# Nanobody design against a Magnetococcus L,D-transpeptidase domain

The site on this L,D-TPase catalytic domain-containing protein from Magnetococcus mixes a partly nonpolar helix, exposed backbone groups, aromatic rings and scattered charges. A binder has to cover the greasy parts without crowding them or leaving buried polar groups unpaired.

Target: MSDSERIALGRRTLYQHGWQGARPALYLHGPSQQLFAYHGDGALWGRWRISTARHGFGNQDGSGCTPTGCHQLGDFIGDGEPIGMRFIGREPTGEVALTPLDPTADYITTRIIRLKGTETGINEGAGVDSFARYIYIHGTPHEAQLGQPVSHGCIRMKSAHLMTLFAGFAPGDQLYIDAGVA

Starting nanobody: QVQLQESGGGLVAAGGSLRLSCAASGNTFNIALMGWYRQAPGKERELVASIFRSGLAEYADSVKGRFTISRDNAKNTVYLAMASLKPEDTAVYYCAALARLPSTIPGQRGPSEVYWGQGTQVTVSS

Predicted starting complex, target first:
């Protein structure tokens, strides 16, 4: 599948799941480990390599998988903090982590955007709730690994790309996570 | 409301240089991010470069090392210096500005608005 086909697929998928086109929206294409951002008029805003879970896609609590399907952006955390600020428990630590300290650790840096599932019984509700599972979009000092599925459930981004996303999006904006088949 | 005025487009030979300018006017407070997009006929509009008020910049892979974005915050103006131009850089170049409006709820994020310029043509002859 070409990049043009993925861009069109993402746009089509968002509209099919209720995107009205007035607000920006996000489409995550799992097989390519790419996040596509669209302006409200449907024009491509960004195409970013990202990383999802090492264990693949799944909605069960405790699975270590990245959830699927329709989501909304929830809490936006870290406004005003420097790039690379490390978070623990959604609180800034005061430590800036710009280089990988432990190649296996899931460092949460720069900004946090929490995800809310919108599909009851699939990614919202007991045992399958993306928000209750603490699934985030966040930065990482492991930027060389982006494009490989290496997280424990969250969506990792290059900090500079996350800063653009954080500036342009708001709580309630749509995200579709497409686990795909290829 | 924000209005964006581009200038500096034109025809240039391959290997040449151009410098685009975009001045923002109107209600320009809270413009956090400015940038350049381009659209060739039959292609998707794509980001070329963007820059925060802080000076943090991002570039499309296709232009890294050849293009430089900068901004003058006092003039609310963004510039795109384009060097080593190639025929595939031929497109209409659009200025964009992202403004974060204040929230009516303290401690909450306000809405964002994106403003577009009219576009300026860049044509790179082979």

All structures here are computed, and every verdict on binding is a prediction drawn from a modeled interface rather than a measurement. Numbering runs sequentially along each chain, without an antibody scheme. Each variant is compared with its parent, the best design so far.

## 1. A32D in CDR1

The binder bearing A32D is predicted to outperform the parent. Neither alanine nor aspartate makes a lasting contact with the target, so the contacts do not explain the gain. A32D is carried forward.

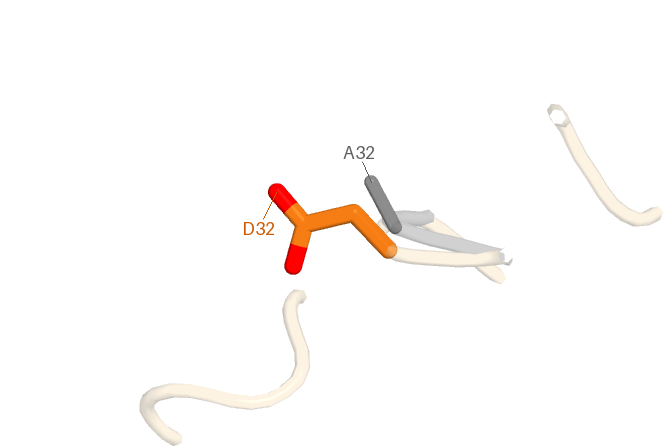
A32D, with no target residue near enough to draw; close-ups show the old side chain in gray, the new in orange and target residues in blue. Here and below, any dashes link polar atoms that lie close in one sampled model; a bond that most other predictions lack is treated as absent in the text.

## 2. R100K in CDR3

Swapping in R100K should leave an equally good binder, by prediction. Arginine hydrogen-bonds to the backbone of target A167, whereas lysine only grazes that residue. This bond appears dispensable, at least while the positive charge remains. The parent keeps R100.

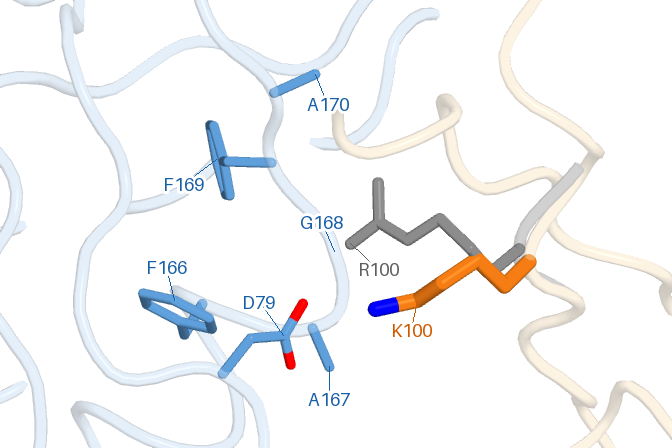
R100K beside target D79 and F166 through A170.

## 3. R109V in CDR3

The predicted affinity of the R109V variant comes out even with the parent's. Arginine lies against target F76 and F166, forms a salt bridge with D79 and hydrogen-bonds to the F166 backbone. Valine gives up the polar bonds but touches the same residues and P171. Elsewhere, binder R100 gains a bond to the target F169 backbone, while binder L98 leaves target A167 and G168. Nonpolar contact seems able to replace the charge, but the mutation is not kept.

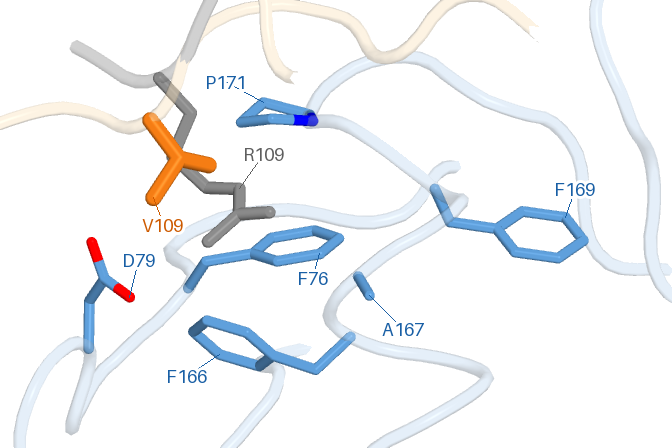
R109V among target F76, D79, F166 and P171.

## 4. S112D in CDR3

S112D versus the parent: predicted to be far weaker. S112 rests against target G168 at the helix end, bonding to the A167 backbone and, through its own backbone, to R23. Aspartate yields no reliable pose. A carboxylate would plausibly be repelled by the carbonyl oxygens exposed where a helix ends.

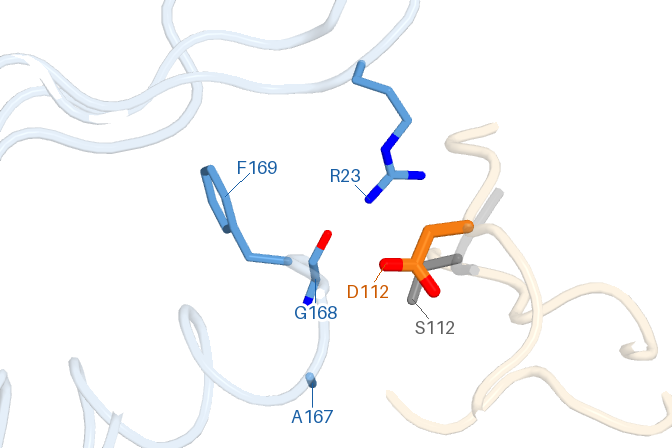
S112D near target R23, A167, G168 and F169.

## 5. S112Y in CDR3

The thing to know about S112Y is that it greatly weakens the modeled interaction. Tyrosine still touches target G168 but loses serine's hydrogen bonds to R23 and A167. The ring is probably too large for such a close approach to the target backbone.

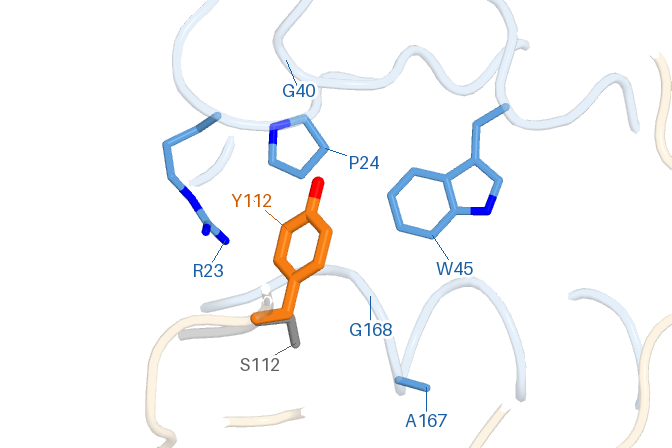
S112Y with target R23, P24, W45, A167 and G168.

## 6. F52V in CDR2

The binder bearing F52V falls far short of the parent in prediction. F52 covers target M163, T164 and A167 on the helix face; with valine, the complex cannot be modeled with confidence. A short, beta-branched side chain may fail to reach this surface.

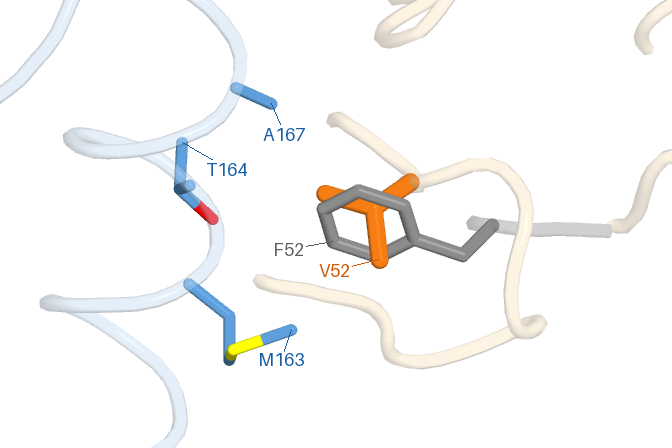
F52V facing target M163, T164 and A167.

## 7. E58M in CDR2

Swapping in E58M is expected to leave binding about as strong. Glutamate contacts target A160 and H161 and hydrogen-bonds to the latter, while methionine retains only A160. That bond may be worth little once the cost of stripping water from a carboxylate is paid. E58 stays.

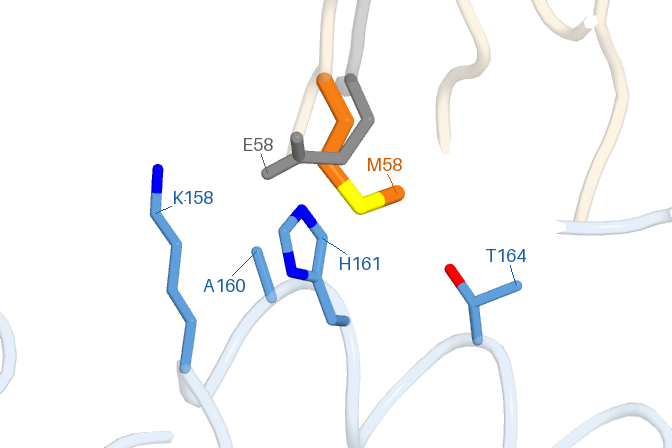
E58M near target K158, A160, H161 and T164.

## 8. S112N in CDR3

The computed affinity of the S112N variant comes out behind the parent's. Asparagine preserves serine's contacts with target R23, A167 and G168 and adds a hydrogen bond to the G168 backbone. The contacts do not account for the loss, and an extra bond evidently need not help.

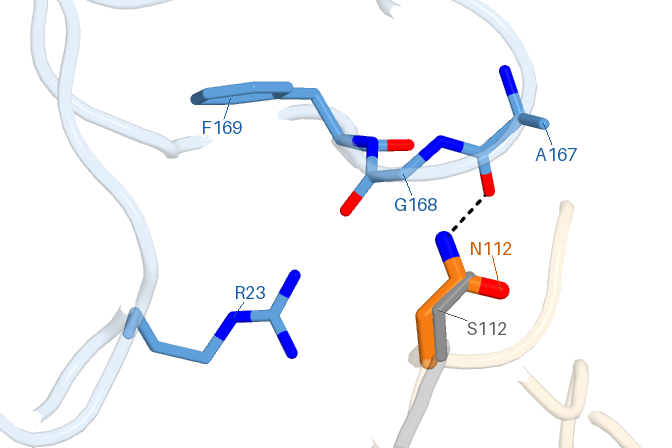
S112N beside target R23, A167, G168 and F169.

## 9. L56E in CDR2

L56E versus the parent: much weaker in the model. Leucine sits on a hydrophobic patch formed by target I83 and M163, and glutamate holds only I83. Binder F52 also loses target A167 and binder E58 loses A160, although binder R109 gains a bond to the target F169 backbone. A charge on this greasy patch probably unsettles the neighboring packing.

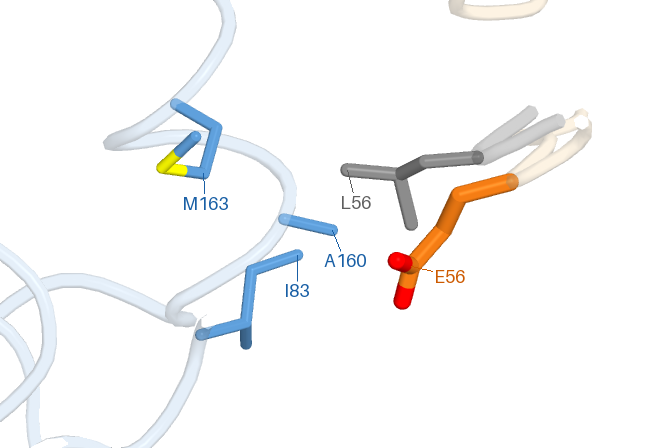
L56E against target I83, A160 and M163.

## 10. F52H in CDR2

F52H weakens the predicted interaction. Histidine keeps phenylalanine's contact with target M163 but drops T164 and A167. Its ring is flat but polar, which likely makes it a poorer partner for methionine.

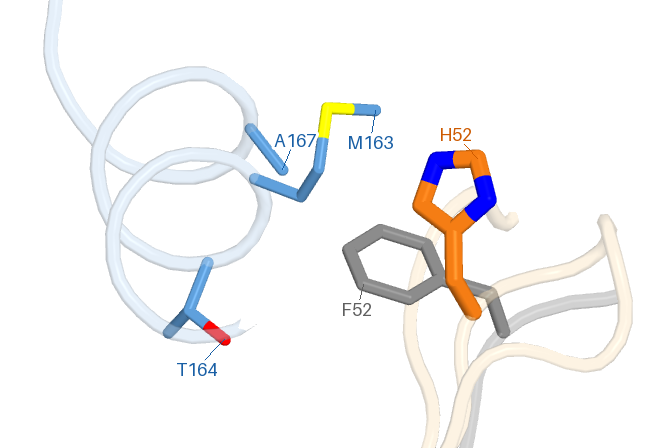
F52H over target M163, T164 and A167.

## 11. S112F in CDR3

The binder bearing S112F is predicted to underperform the parent badly. Phenylalanine keeps the backbone bond to target R23 and spreads across P24, W45, G168 and F169. However, serine's bond to target A167 disappears, and binder L98 loses target A167 and G168. As with tyrosine, bulk seems to disturb the fit, despite the wider contact.

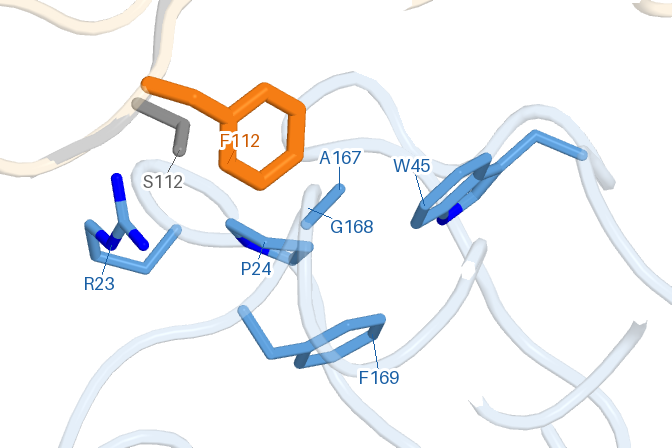
S112F among target R23, P24, W45, G168 and F169.

## 12. R109P in CDR3

Swapping in R109P gives a stronger predicted binder. Proline forgoes arginine's interactions with target D79 and F166 and nestles against F76 and P171. Binder Q108 now reaches target D75, and binder R100 gains contact with target A167 and a bond to the F169 backbone. Valine was also nonpolar yet only broke even, so proline's advantage may lie in shaping the loop. The parent becomes A32D/R109P.

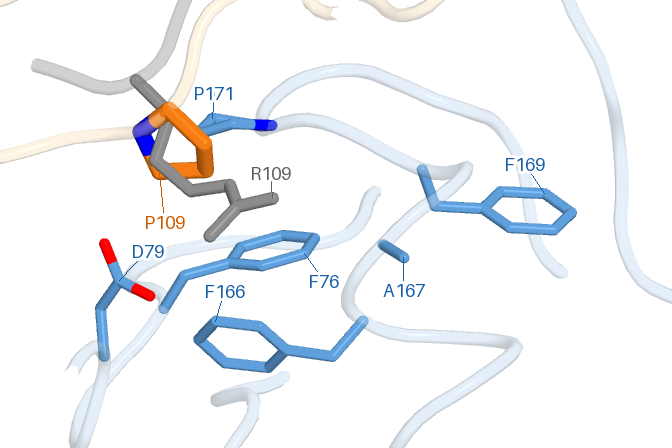
R109P near target F76, D79, F166 and P171.

## 13. L33I in CDR1

The predicted affinity of the L33I variant trails the parent's. Leucine touches target T164, and isoleucine adds A167. Binder Y37 gains a hydrogen bond to target H39 and binder F52 gains contact with target T164, but binder E58 loses a salt bridge to target K158. With contacts mostly gained, the cause is unclear; branching near the backbone may fit less well.

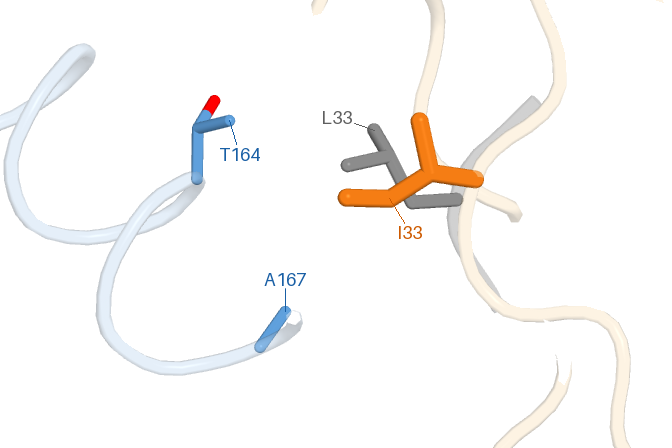
L33I beside target T164 and A167.

## 14. P109I in CDR3

P109I versus the parent: weaker by prediction. Isoleucine keeps proline's contacts with target F76 and P171 and adds D79 and F166. Yet binder Q108 loses its hold on target D75 and F76, including a bond to the F76 backbone, and a new contact between binder L56 and target A160 does not compensate. This supports the idea that proline positions its neighbor.

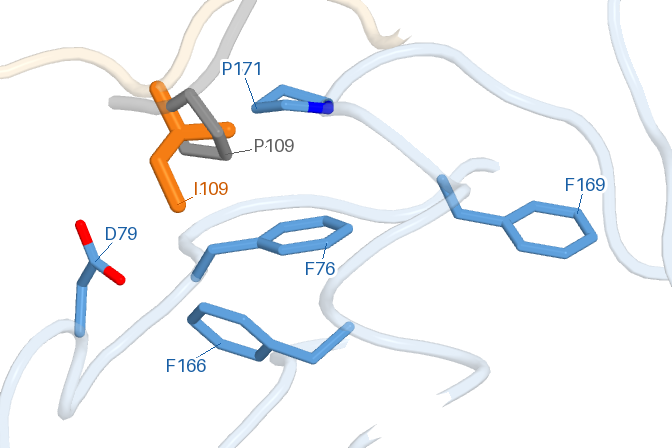
P109I among target F76, D79, F166 and P171.

## 15. F52L in CDR2

The point about F52L is that it strengthens the modeled interaction. In this parent, phenylalanine touches target M163 and A167; leucine touches only M163. Binder L33 gains target W45, binder L98 gains target H39, and binder Y37 shifts its hydrogen bond from target W45 to H39. Binder E58 loses its salt bridge to target K158, and binder R100 its packing against target A167.

Leucine, longer than valine and less polar than histidine, may cover the methionine while letting the surrounding interface settle. The parent becomes A32D/F52L/R109P.

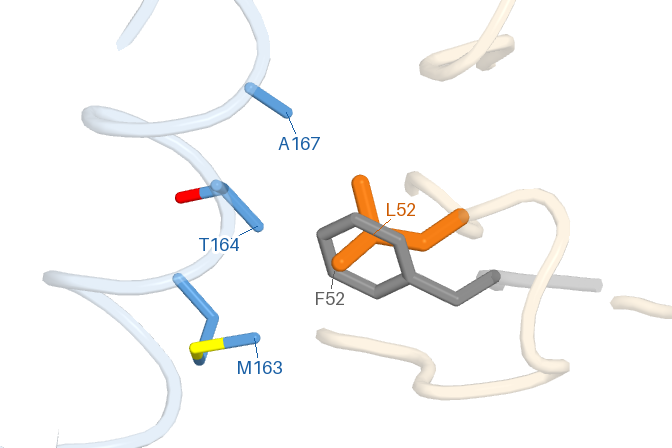
F52L facing target M163, T164 and A167.

## 16. P109W in CDR3

The binder bearing P109W is predicted to do far worse than the parent. Proline here fits against target F76, A170 and P171, whereas tryptophan gives no trustworthy pose. The rigid indole probably cannot fit this space, and proline's restraint on the loop is lost too.

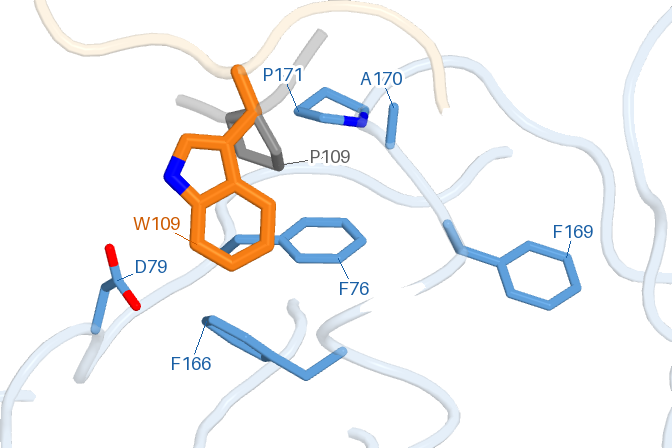
P109W near target F76, F166, A170 and P171.

## 17. S112N in CDR3

Swapping S112N into the current parent leaves predicted binding about equal. Serine now bonds to the target G168 backbone, and asparagine adds A167. Binder L47 gains target W45, and binder E58 gains bonds to target W48 and the H161 backbone. In exchange, binder R100, V114 and W116 lose interactions with target G168, H39 and D41, respectively. The same mutation was unfavorable earlier, so its cost appears to depend on the surrounding design. S112 stays.

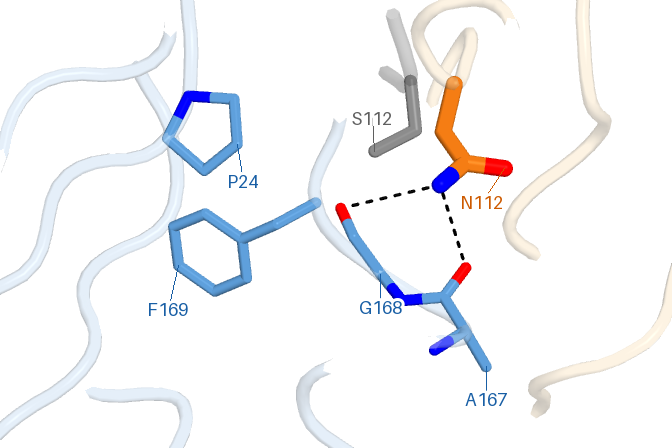
S112N beside target P24, A167, G168 and F169.

## 18. L52H in CDR2

The computed affinity of the L52H variant comes out far behind the parent's. Both residues touch target M163, but binder L33, L98 and R100 lose their packing against target W45, H39 and G168, respectively. Binder R100 regains target A167 and binder S112 rebonds to target R23 and A167, without rescuing the variant. Again, a polar ring seems ill suited to this surface.

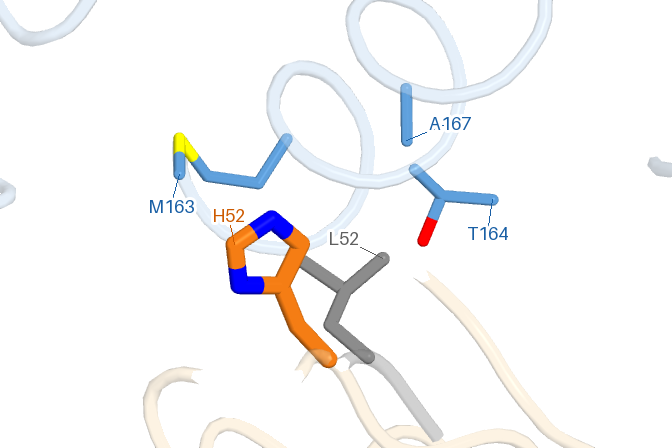
L52H over target M163, T164 and A167.

## The resulting design

The best design is A32D/F52L/R109P. It is predicted to bind far better than the starting nanobody, and its interface is modeled with confidence.

Final sequence: QVQLQESGGGLVAAGGSLRLSCAASGNTFNIDLMGWYRQAPGKERELVASILRSGLAEYADSVKGRFTISRDNAKNTVYLAMASLKPEDTAVYYCAALARLPSTIPGQPGPSEVYWGQGTQVTVSS

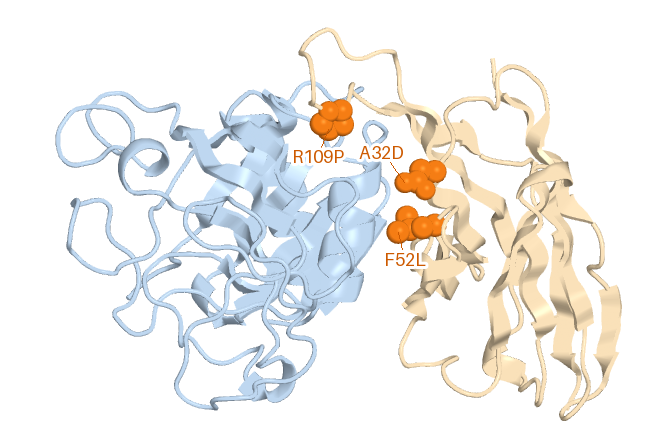
The final complex, with the target in pale blue, the binder in pale orange and side chains that differ from the start as orange spheres.

## What this target wants

The predictions favor nonpolar cover for target M163 and I83, supplied by leucines at binder positions 52 and 56. Valine or histidine at 52 and glutamate at 56 are best avoided. Leucine is also preferred to isoleucine at binder position 33, which meets target W45 and T164.

Against target F76, A170 and P171, the models favor proline at binder position 109, with Q108 beside it reaching target D75 and F76. A salt bridge from 109 is unnecessary, and tryptophan is strongly disfavored. At the helix end around target G168, binder position 112 calls for a small, neutral hydrogen-bonding residue: serine is safest, asparagine is sometimes tolerated, and aspartate or aromatic rings carry large predicted penalties.

Binder positions 58 and 100 tolerate methionine and lysine, respectively, and aspartate is favored at 32 without a visible contact. Binder Y37, L98, V114 and W116 gather around target H39, and binder E44 pairs with target R11, though none of these was varied. Overall, the predictions favor side chains that fit and preserve their neighbors' packing over those that merely add contacts.